# Tuning a minibinder against a bacterial sigma-70 region 2 protein

The target is a bacterial protein containing an RNA polymerase sigma-70 region 2 domain. The site is a helical surface where hydrophobic side chains lie beside acidic and basic ones.

Target sequence, possibly one domain of the protein: MDNTEFQLSDEEIVAMTLREHSSFGFIIERYEAKLKRYIGRLGVRNYDDQADVLQEIFIKAYKNLNSFDTSLSFSSWIYRIAHNEAISWYRKHNVRPEGHLIADGEEVLALLKSKEEGVEAAYDKEVNAEELGRAMEEIDEKYREVLILRYFEHKEYEEISDILKIPTGSVGTLISRGKKQLYNVLNQNALRI

Starting minibinder, 63 residues: MLADRWARRTLEEALESGELPPEVDRRIREELESGKLPDVEIFFNLLADPGISDALEEWLRRR

A model of the two together, with the target as the first chain:
């Protein structure tokens, strides 16, 4: 067993960084790819724009590290920063995102075949990843955000609640309503073929 | 590494701005030219240095 592969917890890395600021590099290494993927799913897809948004995310995380409440998950805290920066960037630049949300087959299955939160019927028509990604762009932003966190970022309900600053009970309601709206969009798109 | 690219770009933008005190400007140039550390480590080491961080953070806030 290789000691260099012992995984320090996020909390341990935060404590190290508060003592030795250069340790923040470990947070960047752990989170850069995840956050790049997440902000791309939220609409920040151009490479240079992603670099700019990631910069703001990590600088804000670094500057606010002393005020991070260690009773919260660090992952949820930095995802909250990423969420806010990506949404602000998109809204400020008033530019349509290039392309659409990119999914893979596992993500399609997880979203469309899930029966959680009172949406009792799985979506039974075959939908490929491109069709799902396009349909996701057509639903209300608040629903898209929750579905992304749940099914593409694999967050639990409490984590989504912390990231979006909404009650945990609201997460389930938003998932249910989001899936219903998504199914309606998928059906409407199928009728137009 | 994407982190190194944005770290270097940020520091180069700060240097090109002409808004940093001369000793801060010189120190950043020395660190980037040394080649001893990844650019992202240089960036956060500079943010941890009391003689540099105030000026760099002020510039970051304004940009």

Every structure and binding effect here is computed by a prediction model, and none is measured. Each step mutates the binder and compares the result with the working design, the best one so far.

## 1. Leu2→Ala

Leu2 is in binder helix 1. Its contacts are unknown, since the starting design cannot be placed reliably on the target.

The mutant is a better predicted binder and becomes the working design. Ala2 rests against target Glu29 and Glu32, with a backbone hydrogen bond to Glu29. A large greasy side chain may be a poor neighbour for these acids.

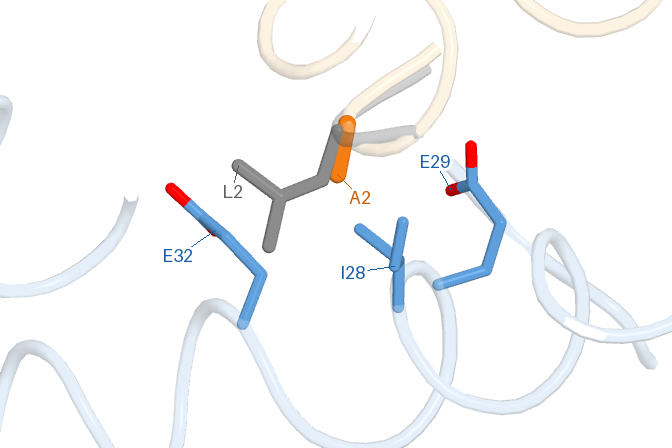
Leu2→Ala near target Ile28, Glu29 and Glu32, with the old binder overlaid on the new pose (old side chain gray, new one orange, target residues blue). Dashes in these pictures mark polar contacts in a single prediction; a bond that most other predictions lack is treated as absent in the text.

## 2. Trp6→Ala

Trp6, in helix 1, lies against target Ile28, Gln55, Phe58 and Ile59 and hydrogen-bonds to the Gln55 backbone.

Alanine is predicted to destabilize the complex, so Trp6 stays. The mutant has no dependable pose, probably because a methyl group cannot cover this largely hydrophobic patch.

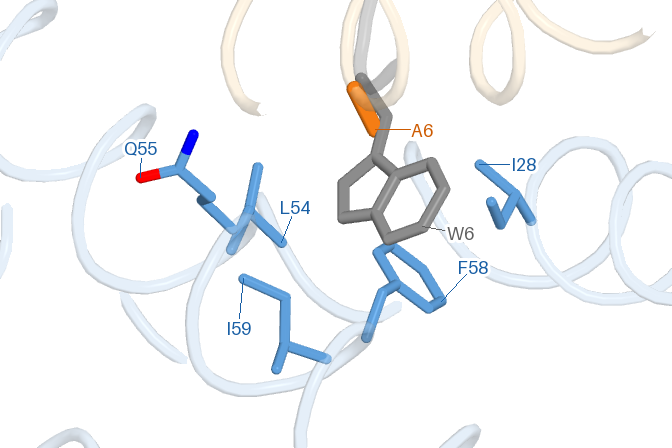
Trp6→Ala overlaid on the earlier design's pose, with target Ile28, Gln55, Phe58 and Ile59.

## 3. Phe44→Tyr

Phe44, in helix 3, sits among target His21, Ser22, Phe24 and Tyr62.

The result is a poorer predicted binder and is dropped. Its placement is uncertain, so contacts offer no explanation, though the added hydroxyl may be awkward to bury here.

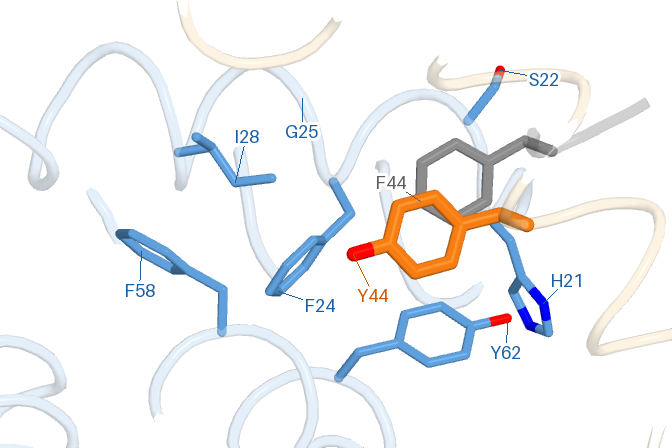
Phe44→Tyr with target His21, Ser22, Phe24 and Tyr62.

## 4. Arg9→Val

From helix 1, Arg9 runs along target Ala51 and Gln55 and forms a salt bridge with Asp52.

This mutation is predicted to destabilize the complex and is discarded. Val9 makes no lasting target contact, and binder Arg63 loses its salt bridge to target Glu56. New packing by binder Thr10, Glu41 and Phe43 does not compensate. Valine likely lacks the reach and charge this acidic area favors.

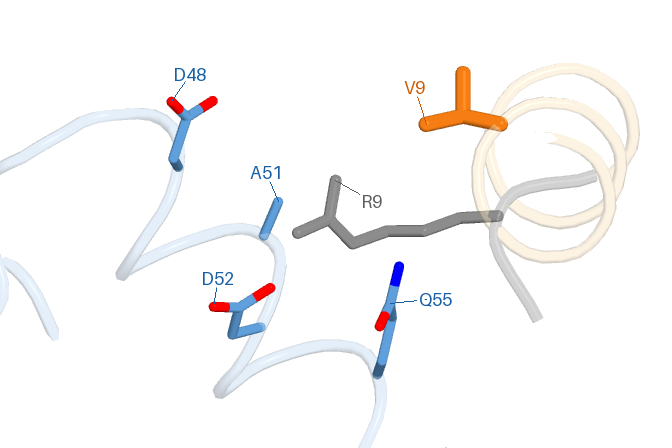
Arg9→Val with target Asp48, Ala51, Asp52 and Gln55.

## 5. Met1→Ser

Met1, in the binder's N-terminal loop, hydrogen-bonds through its backbone to target Glu29.

Serine gives a better predicted binder and is carried forward. Ser1 also hydrogen-bonds to Glu29, and its small hydroxyl-bearing side chain plausibly suits a carboxylate better than methionine's long nonpolar one.

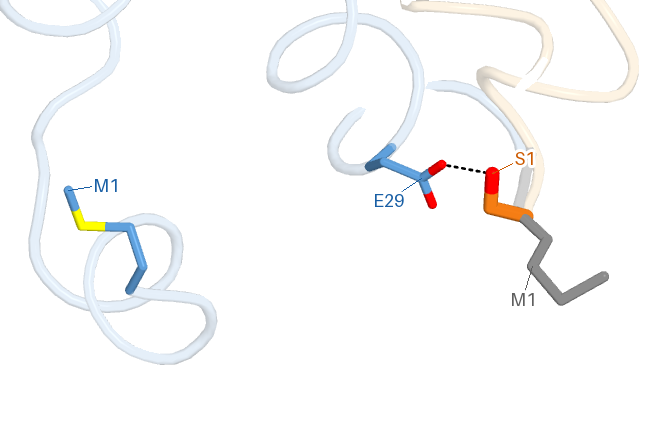
Binder Met1→Ser with the target's Met1 and Glu29.

## 6. Trp6→Phe

Trp6 still covers target Ile28, Gln55, Phe58 and Ile59.

The swap is predicted to stabilize the complex, and Phe6 joins the working design. It touches the same residues, so the contacts alone do not explain the gain. Taken with step 2, this suggests the patch needs bulk but fits a single ring more comfortably than an indole.

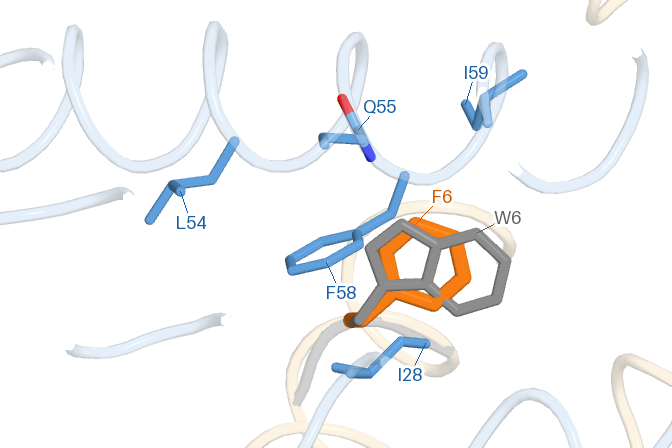
Trp6→Phe with target Ile28, Gln55, Phe58 and Ile59.

## 7. Ala3→His

Ala3, in helix 1, nestles against target Gly25, Ile28 and Glu29, with a backbone hydrogen bond to Glu29.

The histidine version is a far poorer predicted binder, and Ala3 stays. His3 adds hydrogen bonds to Glu29 and the Gly25 backbone, but binder Ser1 and Ala2 lose their respective hydrogen bond and packing with Glu29. The ring probably crowds a close approach between helices, costing more than its new bonds return.

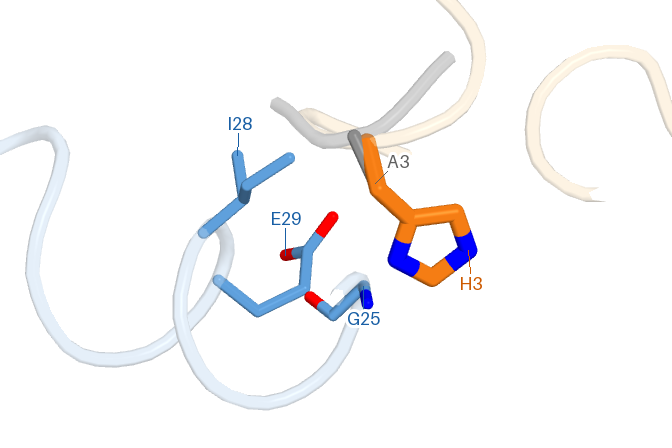
Ala3→His with target Gly25, Ile28 and Glu29.

## 8. Phe44→Tyr

This mutation is now made with Ser1 and Phe6 present. Phe44 still contacts target His21, Ser22, Phe24 and Tyr62.

Tyrosine is again predicted to destabilize the complex and is set aside. This time there is a pose to read: Tyr44 trades Ser22 for Ile28, while binder Phe6 loses target Ile59 and binder Arg9 switches from Asp52 to Asp48. The hydroxyl finds no hydrogen-bond partner on the target and may nudge the binder out of position.

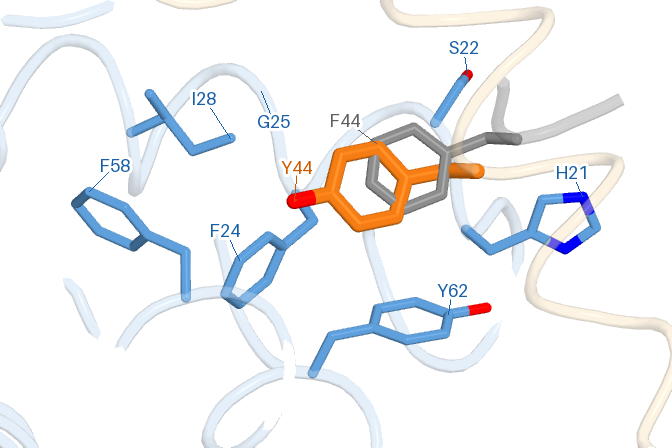
Phe44→Tyr with target His21, Ser22, Phe24, Ile28 and Tyr62.

## 9. Arg63→Leu

Arg63, in the C-terminal loop, has a hydrogen bond to target Gln55 and a salt bridge with Glu56.

Predicted binding is about the same, so the working design keeps arginine. Leu63 leans on Gln55, which binder Arg9 stops touching. A salt bridge at a chain end may be worth little, or the new packing may offset its loss.

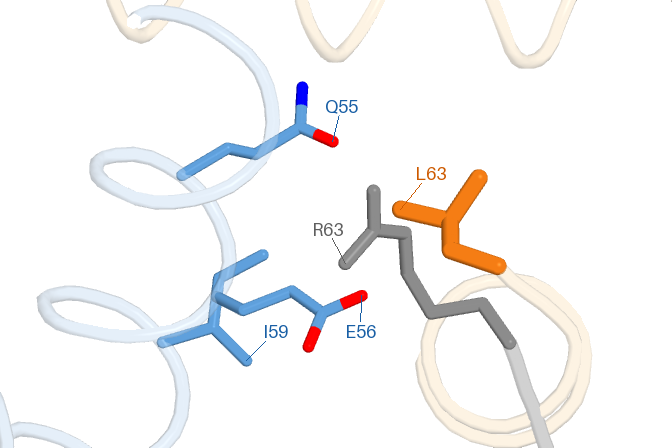
Arg63→Leu with target Gln55, Glu56 and Ile59.

## 10. Ala2→Glu

Ala2 touches target Glu29 and Glu32, and its backbone hydrogen-bonds to Glu29.

Glutamate makes a poorer predicted binder and is not kept. The backbone bond survives, but Glu2 puts a negative charge close to Glu32, making repulsion the likely cause.

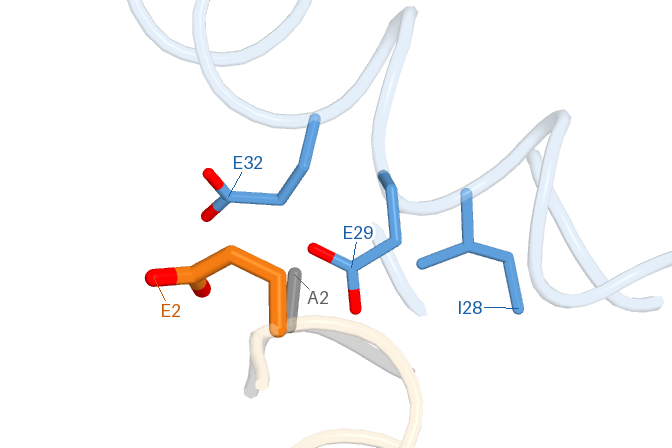
Ala2→Glu with target Ile28, Glu29 and Glu32.

## 11. Glu13→His

Glu13, further along helix 1, hydrogen-bonds to target Gln55.

The model predicts that histidine destabilizes the complex, so Glu13 remains. His13 only grazes Asp52 and Gln55, and binder Thr10 replaces Arg9 against Gln55. The lost hydrogen bond may be responsible, as a carboxylate is a good acceptor for a glutamine amide.

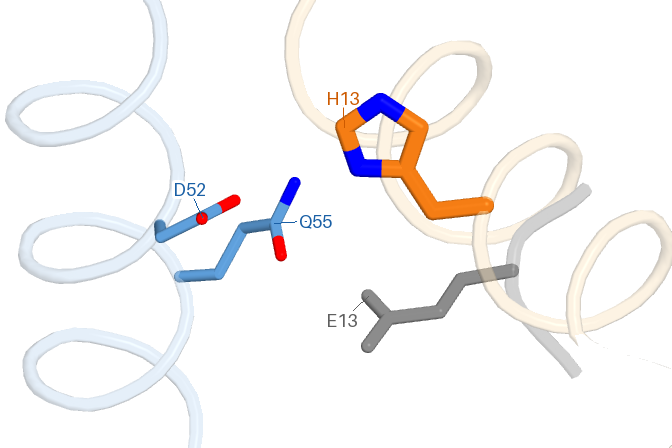
Glu13→His with target Asp52 and Gln55.

## 12. Ala2→Arg

Ala2 still lies against target Glu29 and Glu32, with its backbone bond to Glu29.

With arginine the design is a better predicted binder, and it becomes the working design. Arg2 keeps those contacts and adds a salt bridge to Glu32. Elsewhere, binder Ser53 and Asp54 engage target Lys63, while binder Arg9 lets go of Asp52 and Gln55. On target Ile59, binder Phe43 replaces Phe6. Despite this reshuffling, the contrast with Glu2 points to charge complementarity.

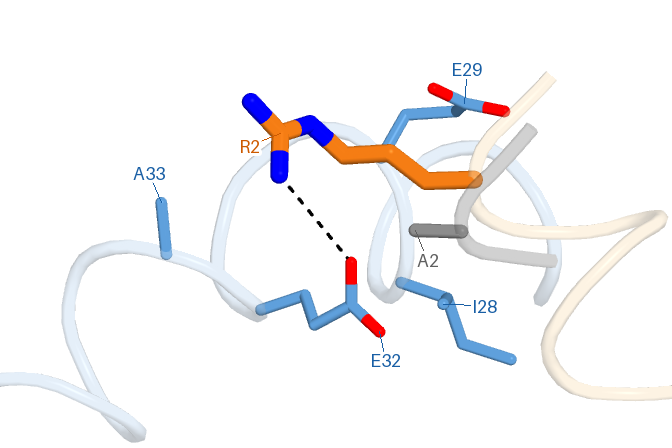
Ala2→Arg with target Glu29, Glu32 and Ala33.

## 13. Glu57→Leu

Glu57, in helix 4, lies alongside target Lys63 and forms a salt bridge with it.

Leucine is predicted to destabilize the complex and is rejected. Leu57 touches target Ile59, Lys60 and Lys63, but the salt bridge is gone and binder Leu60 loses Ile59. Wider nonpolar contact seems a poor substitute for a charge pair beside these lysines.

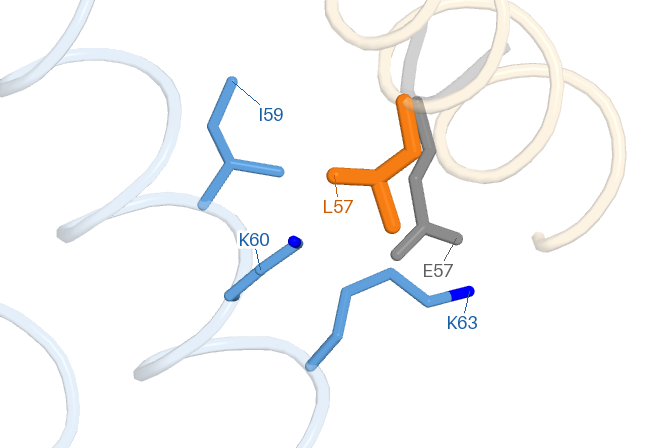
Glu57→Leu with target Ile59, Lys60 and Lys63.

## 14. Ser1→Asn + Phe6→Met + Arg62→Asn

Ser1 hydrogen-bonds to target Glu29, and Phe6 contacts Ile28, Gln55 and Phe58. Arg62, in helix 4, just brushes target Lys92.

Together these mutations yield a far poorer predicted binder, and none is retained. No trustworthy pose emerges. Losing the ring at position 6 is a plausible contributor given step 2, but the effects cannot be separated.

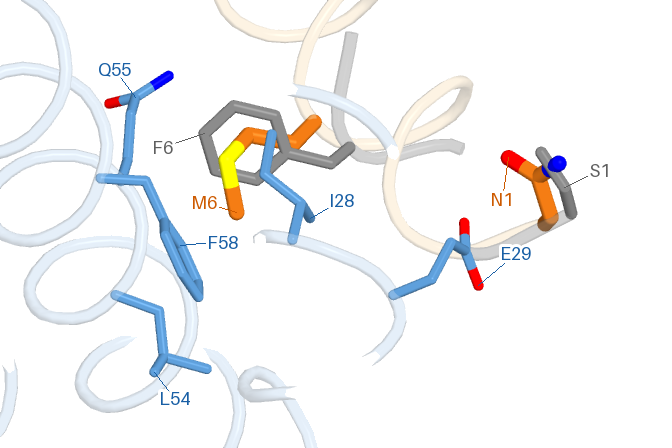
Phe6→Met and Ser1→Asn with target Ile28, Glu29, Gln55 and Phe58.

## 15. Glu13→Asp + Phe44→Leu + Leu60→Ala

Glu13 hydrogen-bonds to target Gln55 while sitting near the like-charged Asp52. Phe44 touches target His21, Ser22, Phe24, Ile28 and Tyr62. Leu60, in helix 4, rests on target Glu56 and Ile59.

The combination is predicted to stabilize the complex, and all three mutations are carried forward. Asp13 keeps both the hydrogen bond and the acidic neighbour. Leu44 retains Ser22, Phe24 and Tyr62, and Ala60 retains Glu56. Binder Arg2, Phe6 and Glu57 newly reach target Ala33, Leu54 and Ile59 respectively, while Ser1 loses its bond to Glu29. Smaller side chains may let the binder settle more comfortably, but no single mutation can take the credit.

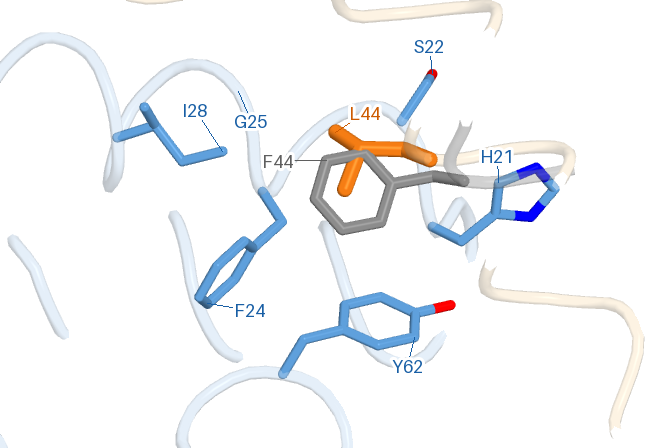
Phe44→Leu with target His21, Ser22, Phe24, Ile28 and Tyr62.

## 16. Arg61→Ser

Arg61, in helix 4, hydrogen-bonds through its backbone to target Lys92.

The complex is predicted to be about as stable as before, and Arg61 stays. Ser61 keeps that bond and adds a backbone bond to target Glu56. With the main chain making the contact, the side chain probably matters little.

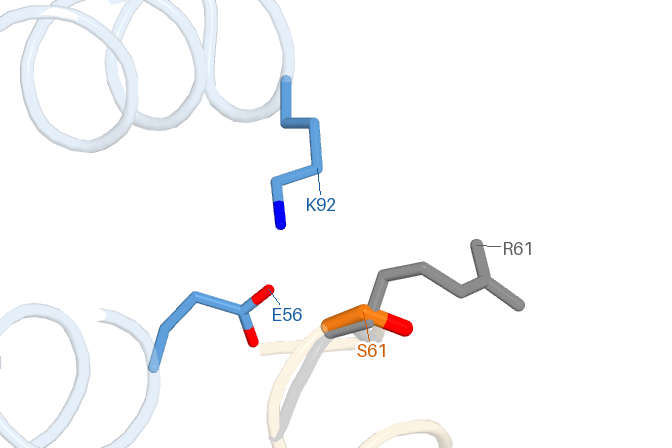
Arg61→Ser with target Glu56 and Lys92.

## 17. Asp54→Glu

Asp54, in helix 4, forms a salt bridge with target Lys63.

The mutant is neither a clearly better nor a clearly poorer predicted binder, so aspartate remains. Glu54 has no persistent target contact, while binder Phe43 picks up target Ile28. This bridge may be dispensable because binder Glu57 also pairs with Lys63.

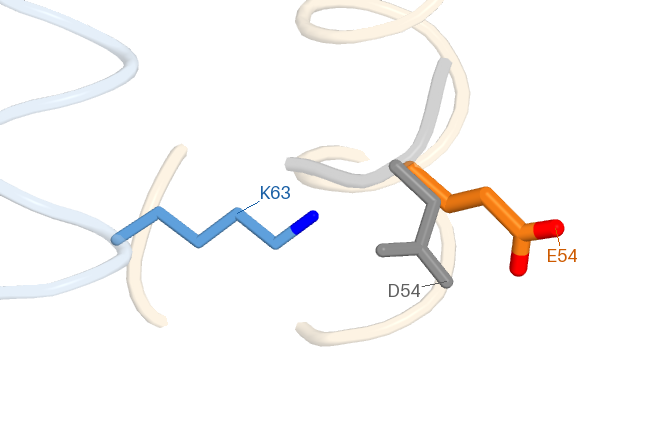
Asp54→Glu with target Lys63.

## 18. Leu47→Asn

Leu47, in helix 3, lies against the ring of target Tyr62.

Asparagine is predicted to destabilize the complex severely, so leucine stays. The binder can no longer be placed with confidence. A polar amide likely makes poor cover for the ring, and it may also weaken the binder's own helix.

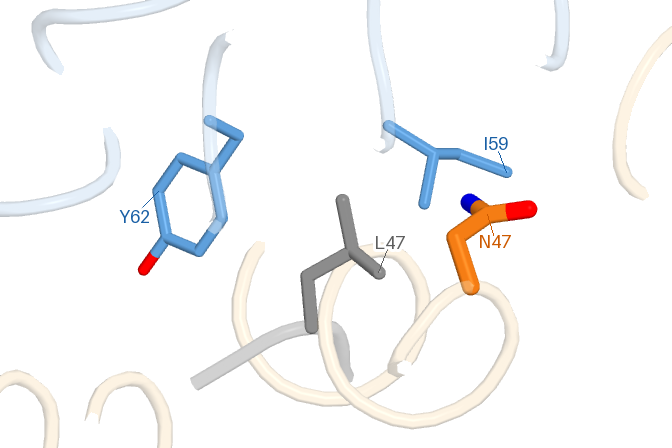
Leu47→Asn overlaid on the earlier design's pose, with target Ile59 and Tyr62.

## The final design and what this target wants

The best design overall comes from step 15 and carries Met1→Ser + Leu2→Arg + Trp6→Phe + Glu13→Asp + Phe44→Leu + Leu60→Ala. It is a far better predicted binder than the start, with a confidently modelled interface.

Final sequence: SRADRFARRTLEDALESGELPPEVDRRIREELESGKLPDVEIFLNLLADPGISDALEEWARRR

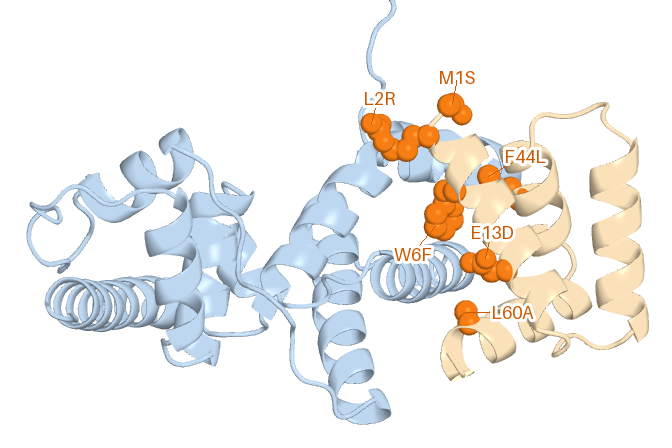
The final complex, with the target pale blue, the binder pale orange and side chains that differ from the start as orange spheres.

The predictions favor a hydrophobic centre. Binder position 6 does best with phenylalanine, covering target Ile28, Leu54, Gln55 and Phe58. Leu44 and Leu47 supply nonpolar contact with target Tyr62, and Leu44 also with Phe24, although its advantage over phenylalanine is not isolated. Position 3 appears to need a small side chain against target Ile28 and Glu29.

Around that centre, the predictions favor matched charges: Arg2 for target Glu29 and Glu32, Arg9 for target Asp48 or Asp52, and Glu57 for target Lys63. Serine is preferred to methionine at position 1, and position 13 does well with a hydrogen-bond acceptor for target Gln55. Positions 54, 61 and 63 each tolerate the substitution tried.

The predicted liabilities are bulk at position 3, too little bulk at 6, polar groups at 44 or 47, an acid at 2, histidine at 13, and nonpolar replacements for the charges at 9 and 57.